Scientist: The target is the bacterial ribonuclease VapC: MIYYLDSSALVKRYAAESGSDRVMALVEGDQKIAVSWLAVPETLSAVARRAKGGAISTADLASIRGQLNRDMQRFMLVDVCGAPVYGIETLIARHALRGADSIHLSTALWLRKATKSTVVLVASDNELLAAARVERLKTLNPSEERKGFEALPG

The starting nanobody, numbered sequentially along its chain: EVQLLESGGGLVQPGGSLRLSCAASGRAVDDLIMAWFRQAPGKERELVSEIFYDGVTSYADSVKGRFTISRDNSKNTLYLQMNSLKPEDTAVYYCNAHDNSGPSAKDYWGQGTLVTVSS

This is the structural model for those sequences.
């Protein structure tokens, strides 16, 4: 089983907000974690904006950058080109997704096909989660209490 | 190419139990994402439960704790154990196989089996 984190889910590891405790349990456990390379600049941008707004100190920003680098060395990082993004036009037509969400969904679907493993899309956006369920992905919303179709560690 | 045949439906009193079976042919049940859907009169078909490649399962909130999906790879058969049945569980239950090995995903459906929960 592989947990694919979209950018909104990945940010929760580095910046405290609703659902951070569940994302931390996933990434600090023995679970296989996958992300798109798109999530790296999106996460860095989100953290940088919070630091510029005063919500993250210079010392905390340096610590977060270090942790992100360590995580990238052990996560499955999927390129934003070639097979992972094939079929995006069809997904956008079916689900009316924003560009970044379509990359996350397409990448998770490709990962399931390439590995023939259960892939859990970890995301907070209800439209992305609904689209993933139609595409027969298992889903987890870290901001919600545990409910039926959610996959959780342990 | 994939054929699915449901059985085990019937009339049962509230609180009763039924076990649905889906015999598959053409592909192995552990090589597909297998599921049960149901359709109540006047409603859209809804997902009830799934079992994924590595045996991970999922349930709709309305059936969690009462229904159990399973498969027997040696018999190439999918099951749904339904306990503590309620009148709102009355529906035609469909076996589904989702195949994403080709360029496009394909769904295969059985003909359905009727479950009626009534006093």
């Amino acid at each position: 089983m592989i947990y694919y984190l979209d950018s909104s889910a990945l940010v929760k590891r580095y910046a405290a907000e609703s659902g951070s405790d569940r994302v931390m349990a996933l990434v600090e456990g023995d679970q296989k974690i996958a992300v798109s390379w798109l999530a790296v600049p999106e996460t860095l941008s989100a953290v940088a904006r919070r630091a510029k707004g005063g919500a993250i100190s210079t010392a905390d920003l340096a610590s977060i950058r270090g942790q992100l680098n360590r995580d990238m060395q052990r996560f499955m990082l999927v390129d934003v080109c070639g097979a992972p993004v094939y079929g995006i036009e069809t997904l956008i037509a079916r689900h009316a997704l924003r560009g970044a969400d379509s990359i996350h969904l397409s990448t998770a679907l490709w990962l399931r096909k390439a590995t023939k493993s259960t892939v859990v899309l970890v995301a907070s956006d209800n439209e992305l989660l609904a689209a993933a369920r139609v595409e027969r992905l298992k889903t987890l919303n870290p901001s919600e209490e545990r409910k039926g179709f959610e996959a959780l560690p342990g | 190419e994939v054929q699915l045949l449901e059985s085990g439906g019937g009339l049962v009193q509230p609180g009763g139990s039924l076990r649905l079976s889906c015999a598959a042919s053409g592909r192995a049940v552990d090589d597909l994402i297998m599921a049960w859907f149901r359709q109540a009169p006047g409603k859209e078909r809804e997902l009830v439960s799934e079992i994924f490649y590595d045996g991970v399962t999922s349930y709709a909130d309305s059936v969690k704790g009462r229904f159990t999906i399973s498969r027997d790879n040696s018999k190439n058969t999918l099951y749904l154990q339904m306990n503590s049945l309620k009148p709102e569980d009355t529906a035609v239950y469909y076996c589904n196989a989702h195949d994403n090995s080709g360029p496009s995903a394909k769904d295969y459906w059985g003909q359905g089996t009727l479950v009626t929960v009534s006093s």

Colleague: The structures and changes in binding discussed here are all predicted, not measured.

Scientist: Would one expect the N100T/S104P variant to bind less well than the starting design?

Colleague: Yes, weaker binding is expected. In CDR3, Thr100 only grazes the target's Arg112 and Lys113, as asparagine did, and position 104 makes no lasting contact either way. The losses lie elsewhere, including binder Gly102's backbone hydrogen bond to target Lys113. Proline restricts the backbone and may reshape the loop.

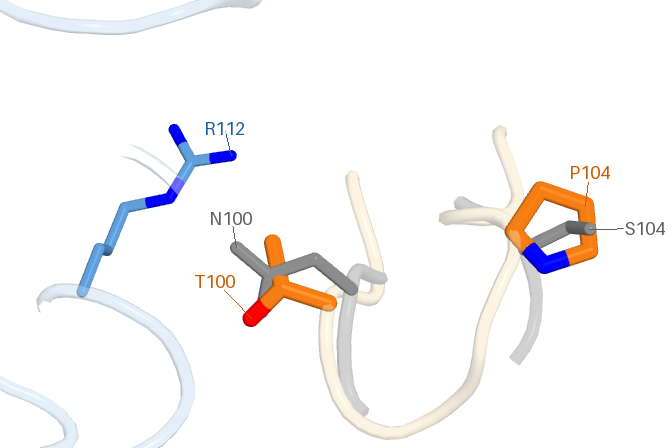
N100T/S104P near target Arg112, with old side chains gray, new ones orange and target residues blue. Each close-up shows one of several predicted models, with close polar atoms joined by dashes; the description keeps to bonds found in a majority of the models.

Scientist: How does Y53H/D54L affect the favourability of binding?

Colleague: It is predicted to fall sharply, and no reliable pose emerges. In CDR2, Tyr53 lay against the target's Arg112, Lys116 and Ser117, while Asp54 hydrogen-bonded to its Thr118. Histidine offers a smaller ring and leucine's side chain cannot hydrogen-bond, so either could be responsible.

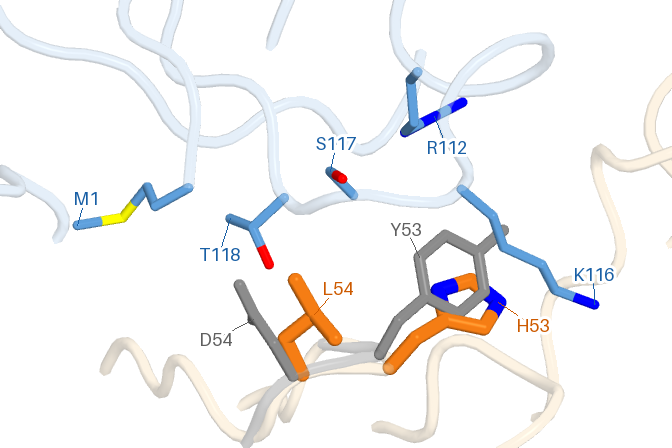
Y53H/D54L laid onto the earlier pose, with target Met1, Arg112, Lys116, Ser117 and Thr118.

Scientist: If the binder carried A35D/N100Q, would binding get stronger?

Colleague: No, it is predicted to weaken greatly, leaving the binder's placement uncertain. Ala35 in CDR1 only brushed target Arg136, and Asn100 was also marginal. An acid near arginine sounds attractive, but there may be little room for it here.

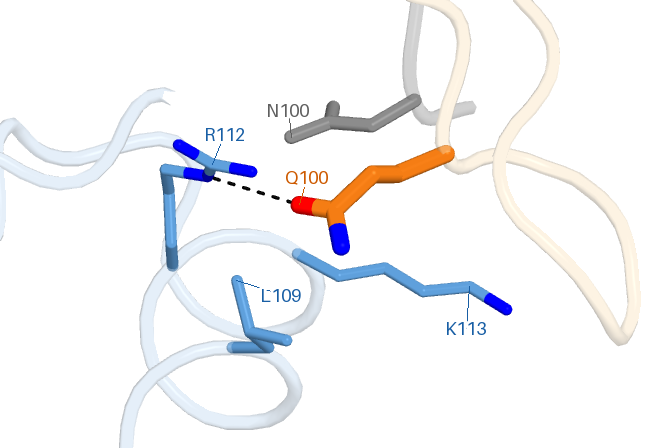
N100Q with target Leu109, Arg112 and Lys113.

Scientist: After S58P/H98E, how well does the binder bind?

Colleague: Probably far less well, with no dependable model of the complex. Ser58 in CDR2 hydrogen-bonded to the target's Lys138 and touched its Phe149, while His98 in CDR3 rested on its Arg136. Proline removes the hydroxyl and constrains the backbone, and glutamate's charge may be no substitute for a ring.

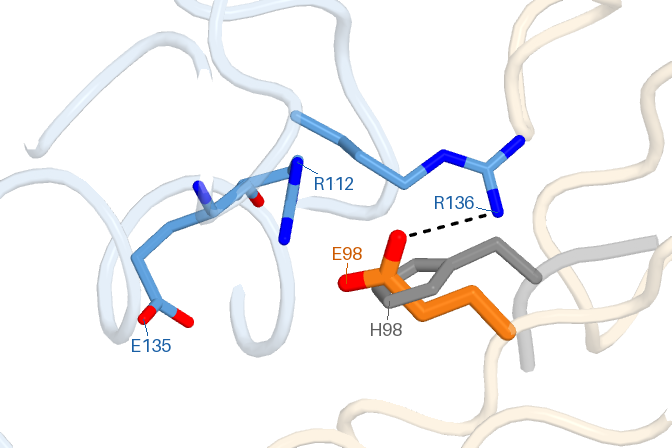
H98E with target Arg112, Glu135 and Arg136.

Scientist: Would one anticipate weaker binding from D31H/N96R?

Colleague: Yes, much weaker, and the prediction settles on no clear pose. Asp31 in CDR1 formed a salt bridge with target Lys116, and Asn96 in CDR3 hydrogen-bonded to target Arg136. The swaps remove an acid and add a positive charge, both plausibly unwelcome on this basic surface.

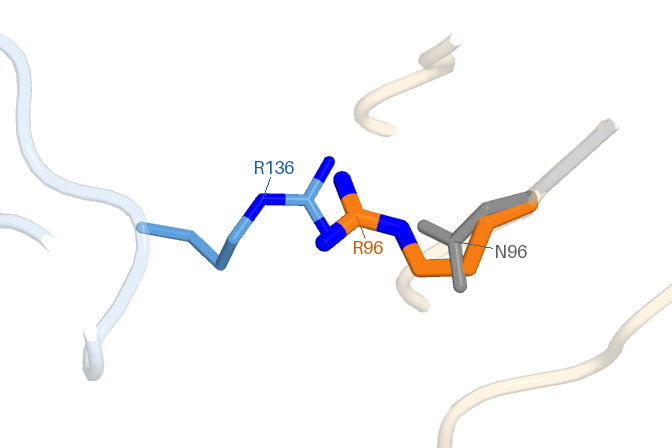
N96R laid onto the earlier pose, with target Arg136.

Scientist: What does M34L/S101Q do to the favourability of binding?

Colleague: It goes down in the prediction. CDR1 position 34 loses its faint touch on target Arg136, and CDR3 position 101 still just skims target Lys113. Binder Asn100 gains a hydrogen bond to target Arg112, but Gly102 loses its bond to Lys113, so the loop may be settling less favourably.

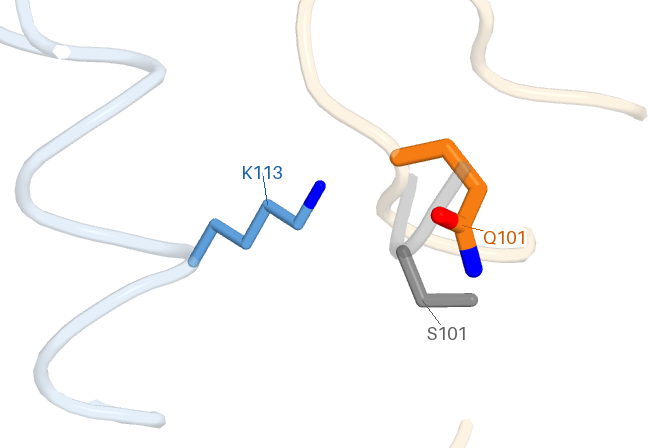
S101Q with target Lys113, the old binder laid onto the new pose.

Scientist: Would F52W/Y59S strengthen binding?

Colleague: No, predicted binding stays about the same, though in a different pose. In CDR2, Phe52 sat against the target's Thr118 and Lys138, whereas Trp52 meets its Arg22, Leu26 and Leu140. Ser59 loses tyrosine's light contact with target Gly148 and Phe149. This is no evidence that tryptophan fits the original site, and the starting design stays.

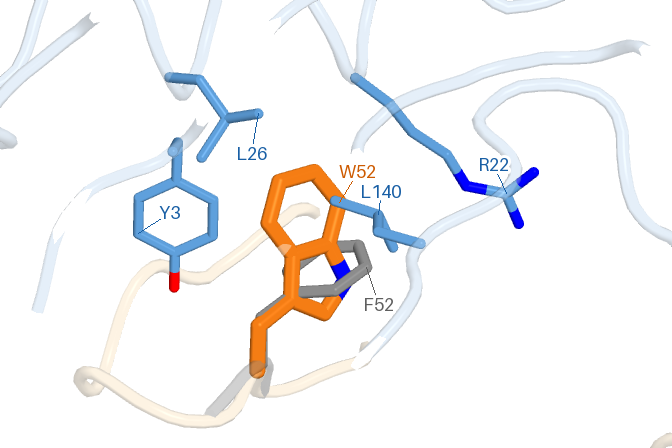
F52W with target Tyr3, Arg22, Leu26 and Leu140, the old binder laid onto the new pose.

Scientist: How well does it bind after S58D/S104D?

Colleague: Probably better than before, making this the best design so far. Asp58 turns serine's hydrogen bond with target Lys138 into a salt bridge and still touches target Phe149. The binder's Arg45, Glu46 and Asp61 also engage the target's tail, at Gly154, Ala151 and Gly148 respectively. Asp104 has no stable partner, so the salt bridge is the likelier explanation, though neither swap is tried alone.

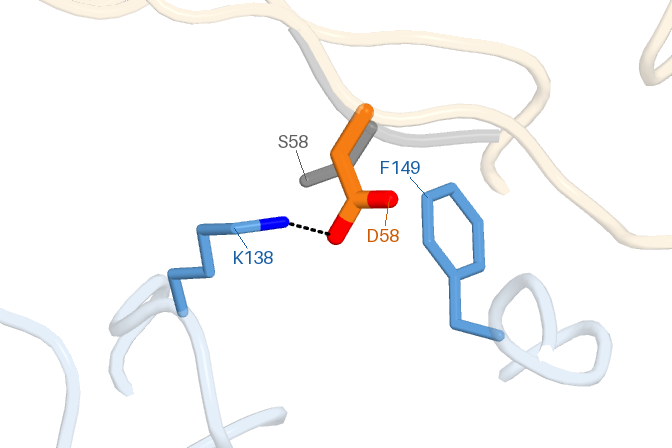
S58D with target Lys138 and Phe149.

Scientist: Would one expect F52Y/D107N to bind less well than that design?

Colleague: Yes, far weaker binding is expected, without a trustworthy pose. Asp107 in CDR3 formed a salt bridge with target Arg136, which neutral asparagine cannot do. Tyrosine also adds a hydroxyl where Phe52 met target Thr118 and Lys138, so the blame is unclear.

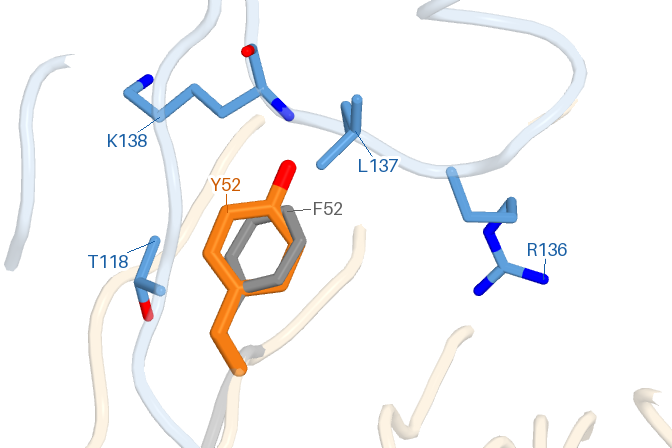
F52Y laid onto the earlier pose, with target Thr118, Arg136, Leu137 and Lys138.

Scientist: How is the favourability of binding affected by D31Y/D54P?

Colleague: The predicted drop is large, and the binder finds no convincing position. Two acids go at once: Asp31, paired with target Lys116, and Asp54, hydrogen-bonded to target Thr118. Proline may also distort the CDR2 turn.

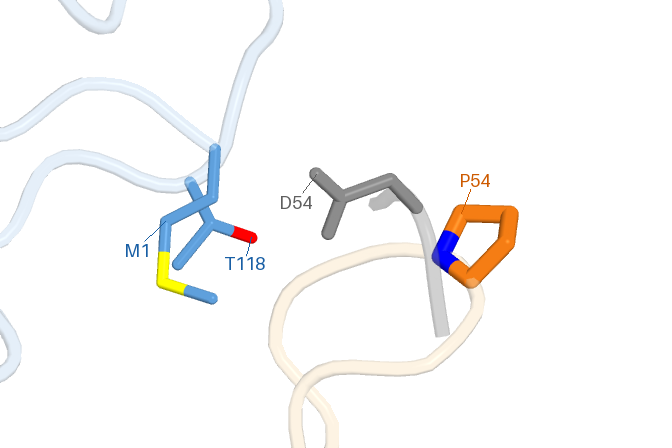
D54P laid onto the earlier pose, with target Met1 and Thr118.

Scientist: If the binder carried D58G/G102I, would it bind more tightly?

Colleague: No, the model has it weakening greatly. Gly58 gives up the salt bridge to target Lys138 and hardly reaches Phe149. In CDR3, Ile102 leans on target Leu109, but glycine's backbone bond to target Lys113 is gone. Some contacts with the tail go too, and the new hydrophobic contact apparently cannot compensate.

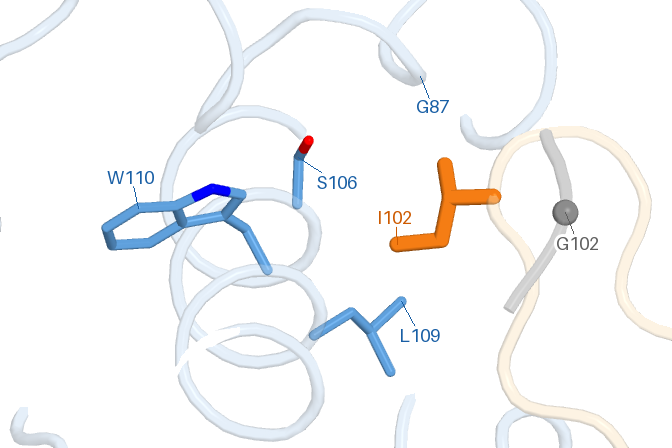
G102I with target Gly87, Ser106, Leu109 and Trp110, the old binder laid onto the new pose.

Scientist: And how well does it bind after A35D/Y59A?

Colleague: Probably much less well, with the pose unresolved. In the best design so far, Tyr59 bonds to target Phe149 backbone to backbone, which alanine could in principle do too. Both variants carrying Asp35 lose their pose, which casts suspicion on that acid without isolating it.

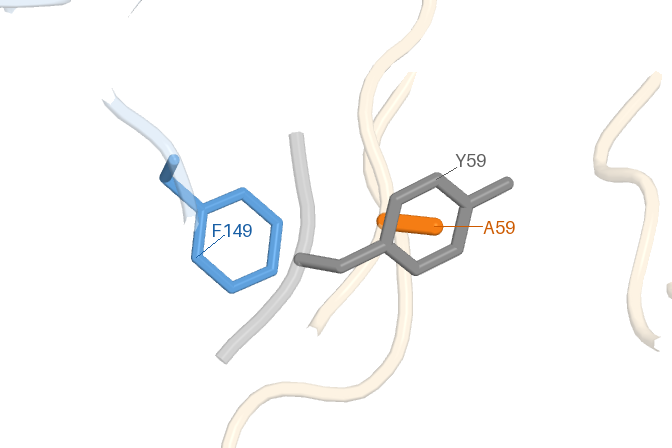
Y59A with target Phe149.

Scientist: Would one anticipate Y59Q/N100V binding less well?

Colleague: No, better binding is anticipated, and it becomes the best design so far. Gln59 keeps the backbone bond to target Phe149, and Val100 remains at the fringe of target Arg112 and Lys113. Binder Phe52 now reaches target Leu137, while binder Val56 leaves Thr118. These small changes don't clearly explain the gain.

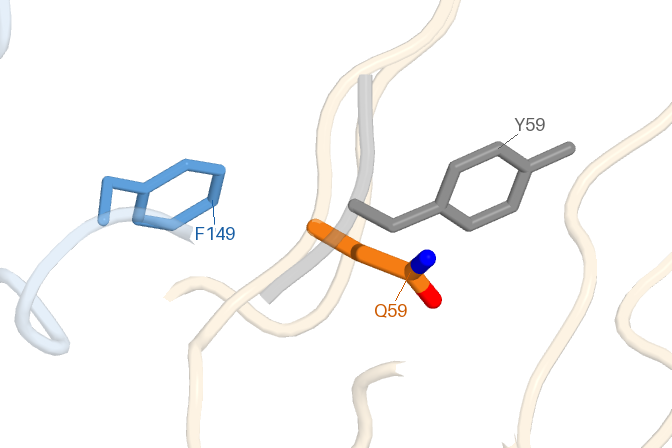
Y59Q with target Phe149.

Scientist: What happens to the favourability of binding with D54E/Q59W?

Colleague: It is predicted to rise, so both swaps are carried forward. Glu54 keeps the hydrogen bond to target Thr118, adds bonds to the backbone of target Met1 and Thr118, and nestles against Ser117 and Thr118. Binder Tyr53 also gains a backbone bond to Thr118. Trp59 simply preserves the backbone link to target Phe149, so glutamate's longer reach looks the likelier cause.

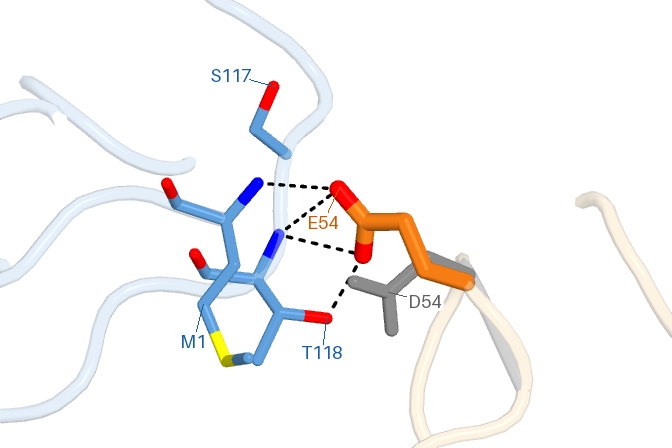
D54E with target Met1, Ser117 and Thr118.

Scientist: Would binding get stronger with Y53L/G102K?

Colleague: No, it is computed to be far weaker. Tyr53 spanned the target's Arg112, Lys116 and Ser117 and bonded to its Thr118, whereas leucine retains only Lys116. Lys102 loses the backbone bond to target Lys113 and brings like charge toward it. Binder Asp31's salt bridge also breaks, suggesting this whole side of the interface loosens.

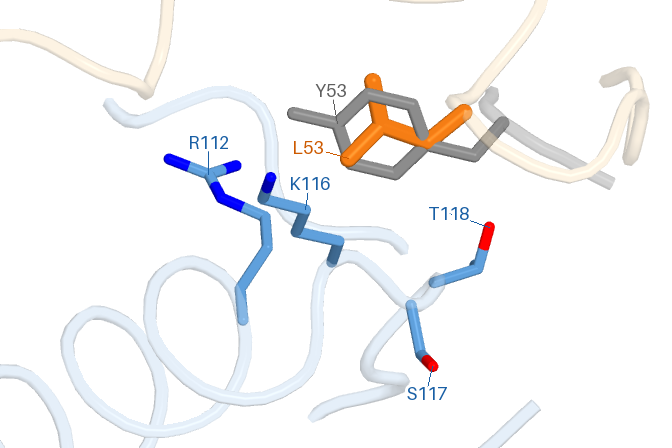
Y53L with target Arg112, Lys116, Ser117 and Thr118.

Scientist: After D58L/W59Y, how well does it bind?

Colleague: Probably far less well, and in another pose. Leu58 lies against the target's Asp21 and Arg22 instead of Lys138 and Phe149, and Tyr59 has no persistent contact. Tyrosine at 59 suited the original pose earlier, so losing the acid at 58 is the more plausible cause.

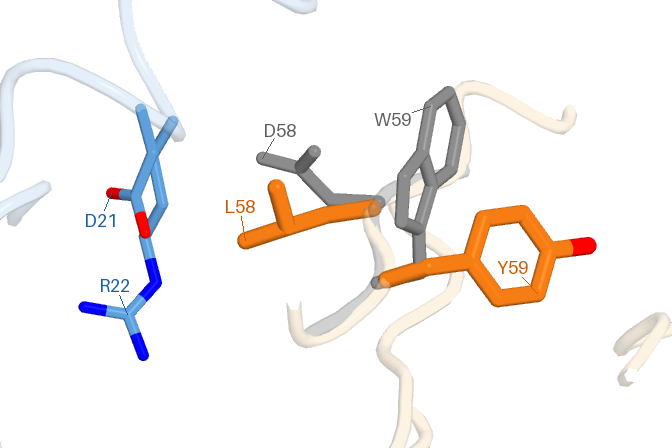
D58L/W59Y with target Asp21 and Arg22, the old binder laid onto the new pose.

Scientist: Would one expect weaker binding from F52V/Y53M?

Colleague: Yes, much weaker binding is expected, and the pose slides. Val52 meets target Arg112 instead of Thr118, Leu137 and Lys138. Met53 touches target Arg112 and Lys113 but abandons Lys116, Ser117 and Thr118, and binder Asp31 loses its salt bridge. The two flat rings probably help hold CDR2 in place.

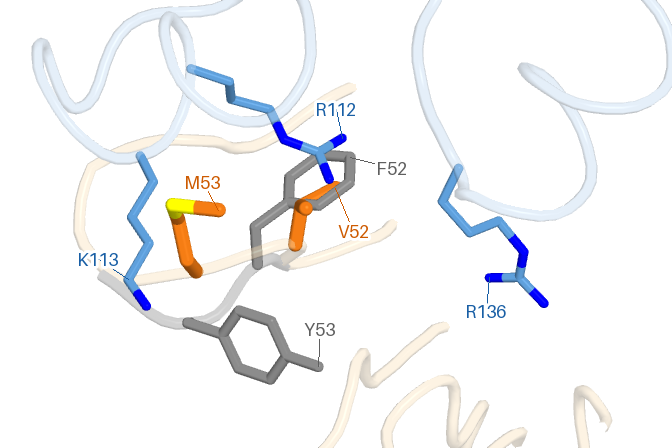
F52V/Y53M with target Arg112, Lys113 and Arg136, the old binder laid onto the new pose.

Scientist: How does F52Y/D107Y affect the favourability of binding?

Colleague: It falls steeply in the prediction. Tyr52 keeps target Thr118 and Lys138 but loses Leu137, while Tyr107 only brushes target Arg136 where aspartate made a salt bridge. Framework contacts with the tail are lost too. The missing charge is a natural suspect, but both variants that replace Asp107 also carry F52Y.

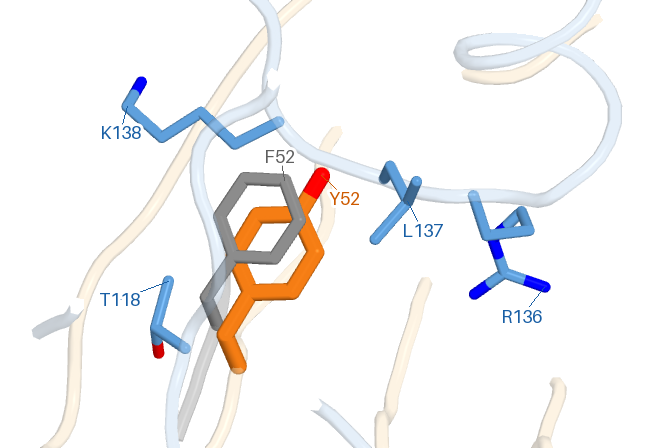
F52Y with target Thr118, Arg136, Leu137 and Lys138.

Scientist: Which design comes out best overall?

Colleague: The one carrying D54E/S58D/Y59W/N100V/S104D, which has a confidently modelled interface and is predicted to bind far better than the start: EVQLLESGGGLVQPGGSLRLSCAASGRAVDDLIMAWFRQAPGKERELVSEIFYEGVTDWADSVKGRFTISRDNSKNTLYLQMNSLKPEDTAVYYCNAHDVSGPDAKDYWGQGTLVTVSS

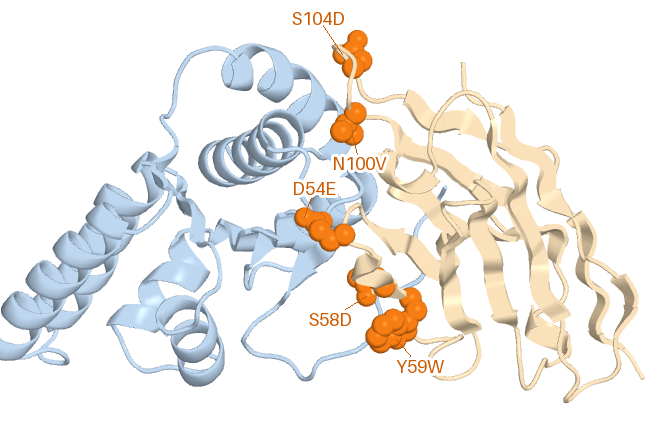
The final complex, with the target pale blue, the binder pale orange and side chains that differ from the start as orange spheres.

Scientist: So what does this target want from a binder?

Colleague: The predictions favor acids facing its basic residues: Asp31 for target Lys116, Asp58 for target Lys138, and Glu50 and Asp107 for target Arg136, which the binder's Phe37, Asn96 and His98 also surround. They favor the rings of Phe52 and Tyr53 along target Leu137 and Lys138 and the stretch from Arg112 to Thr118, with Glu54 reaching target Met1 and Thr118. Glycine at 102 keeps a backbone bond to target Lys113. The binder's framework and position 59 hold the target's tail, partly through backbone bonds, and tyrosine, glutamine and tryptophan all serve at 59.

The predictions argue against removing those acids, shrinking the rings, adding positive charge at 96 or 102, placing aspartate at 35, or putting proline at 54, 58 or 104. Every swap comes paired with another, so each of these preferences remains an inference.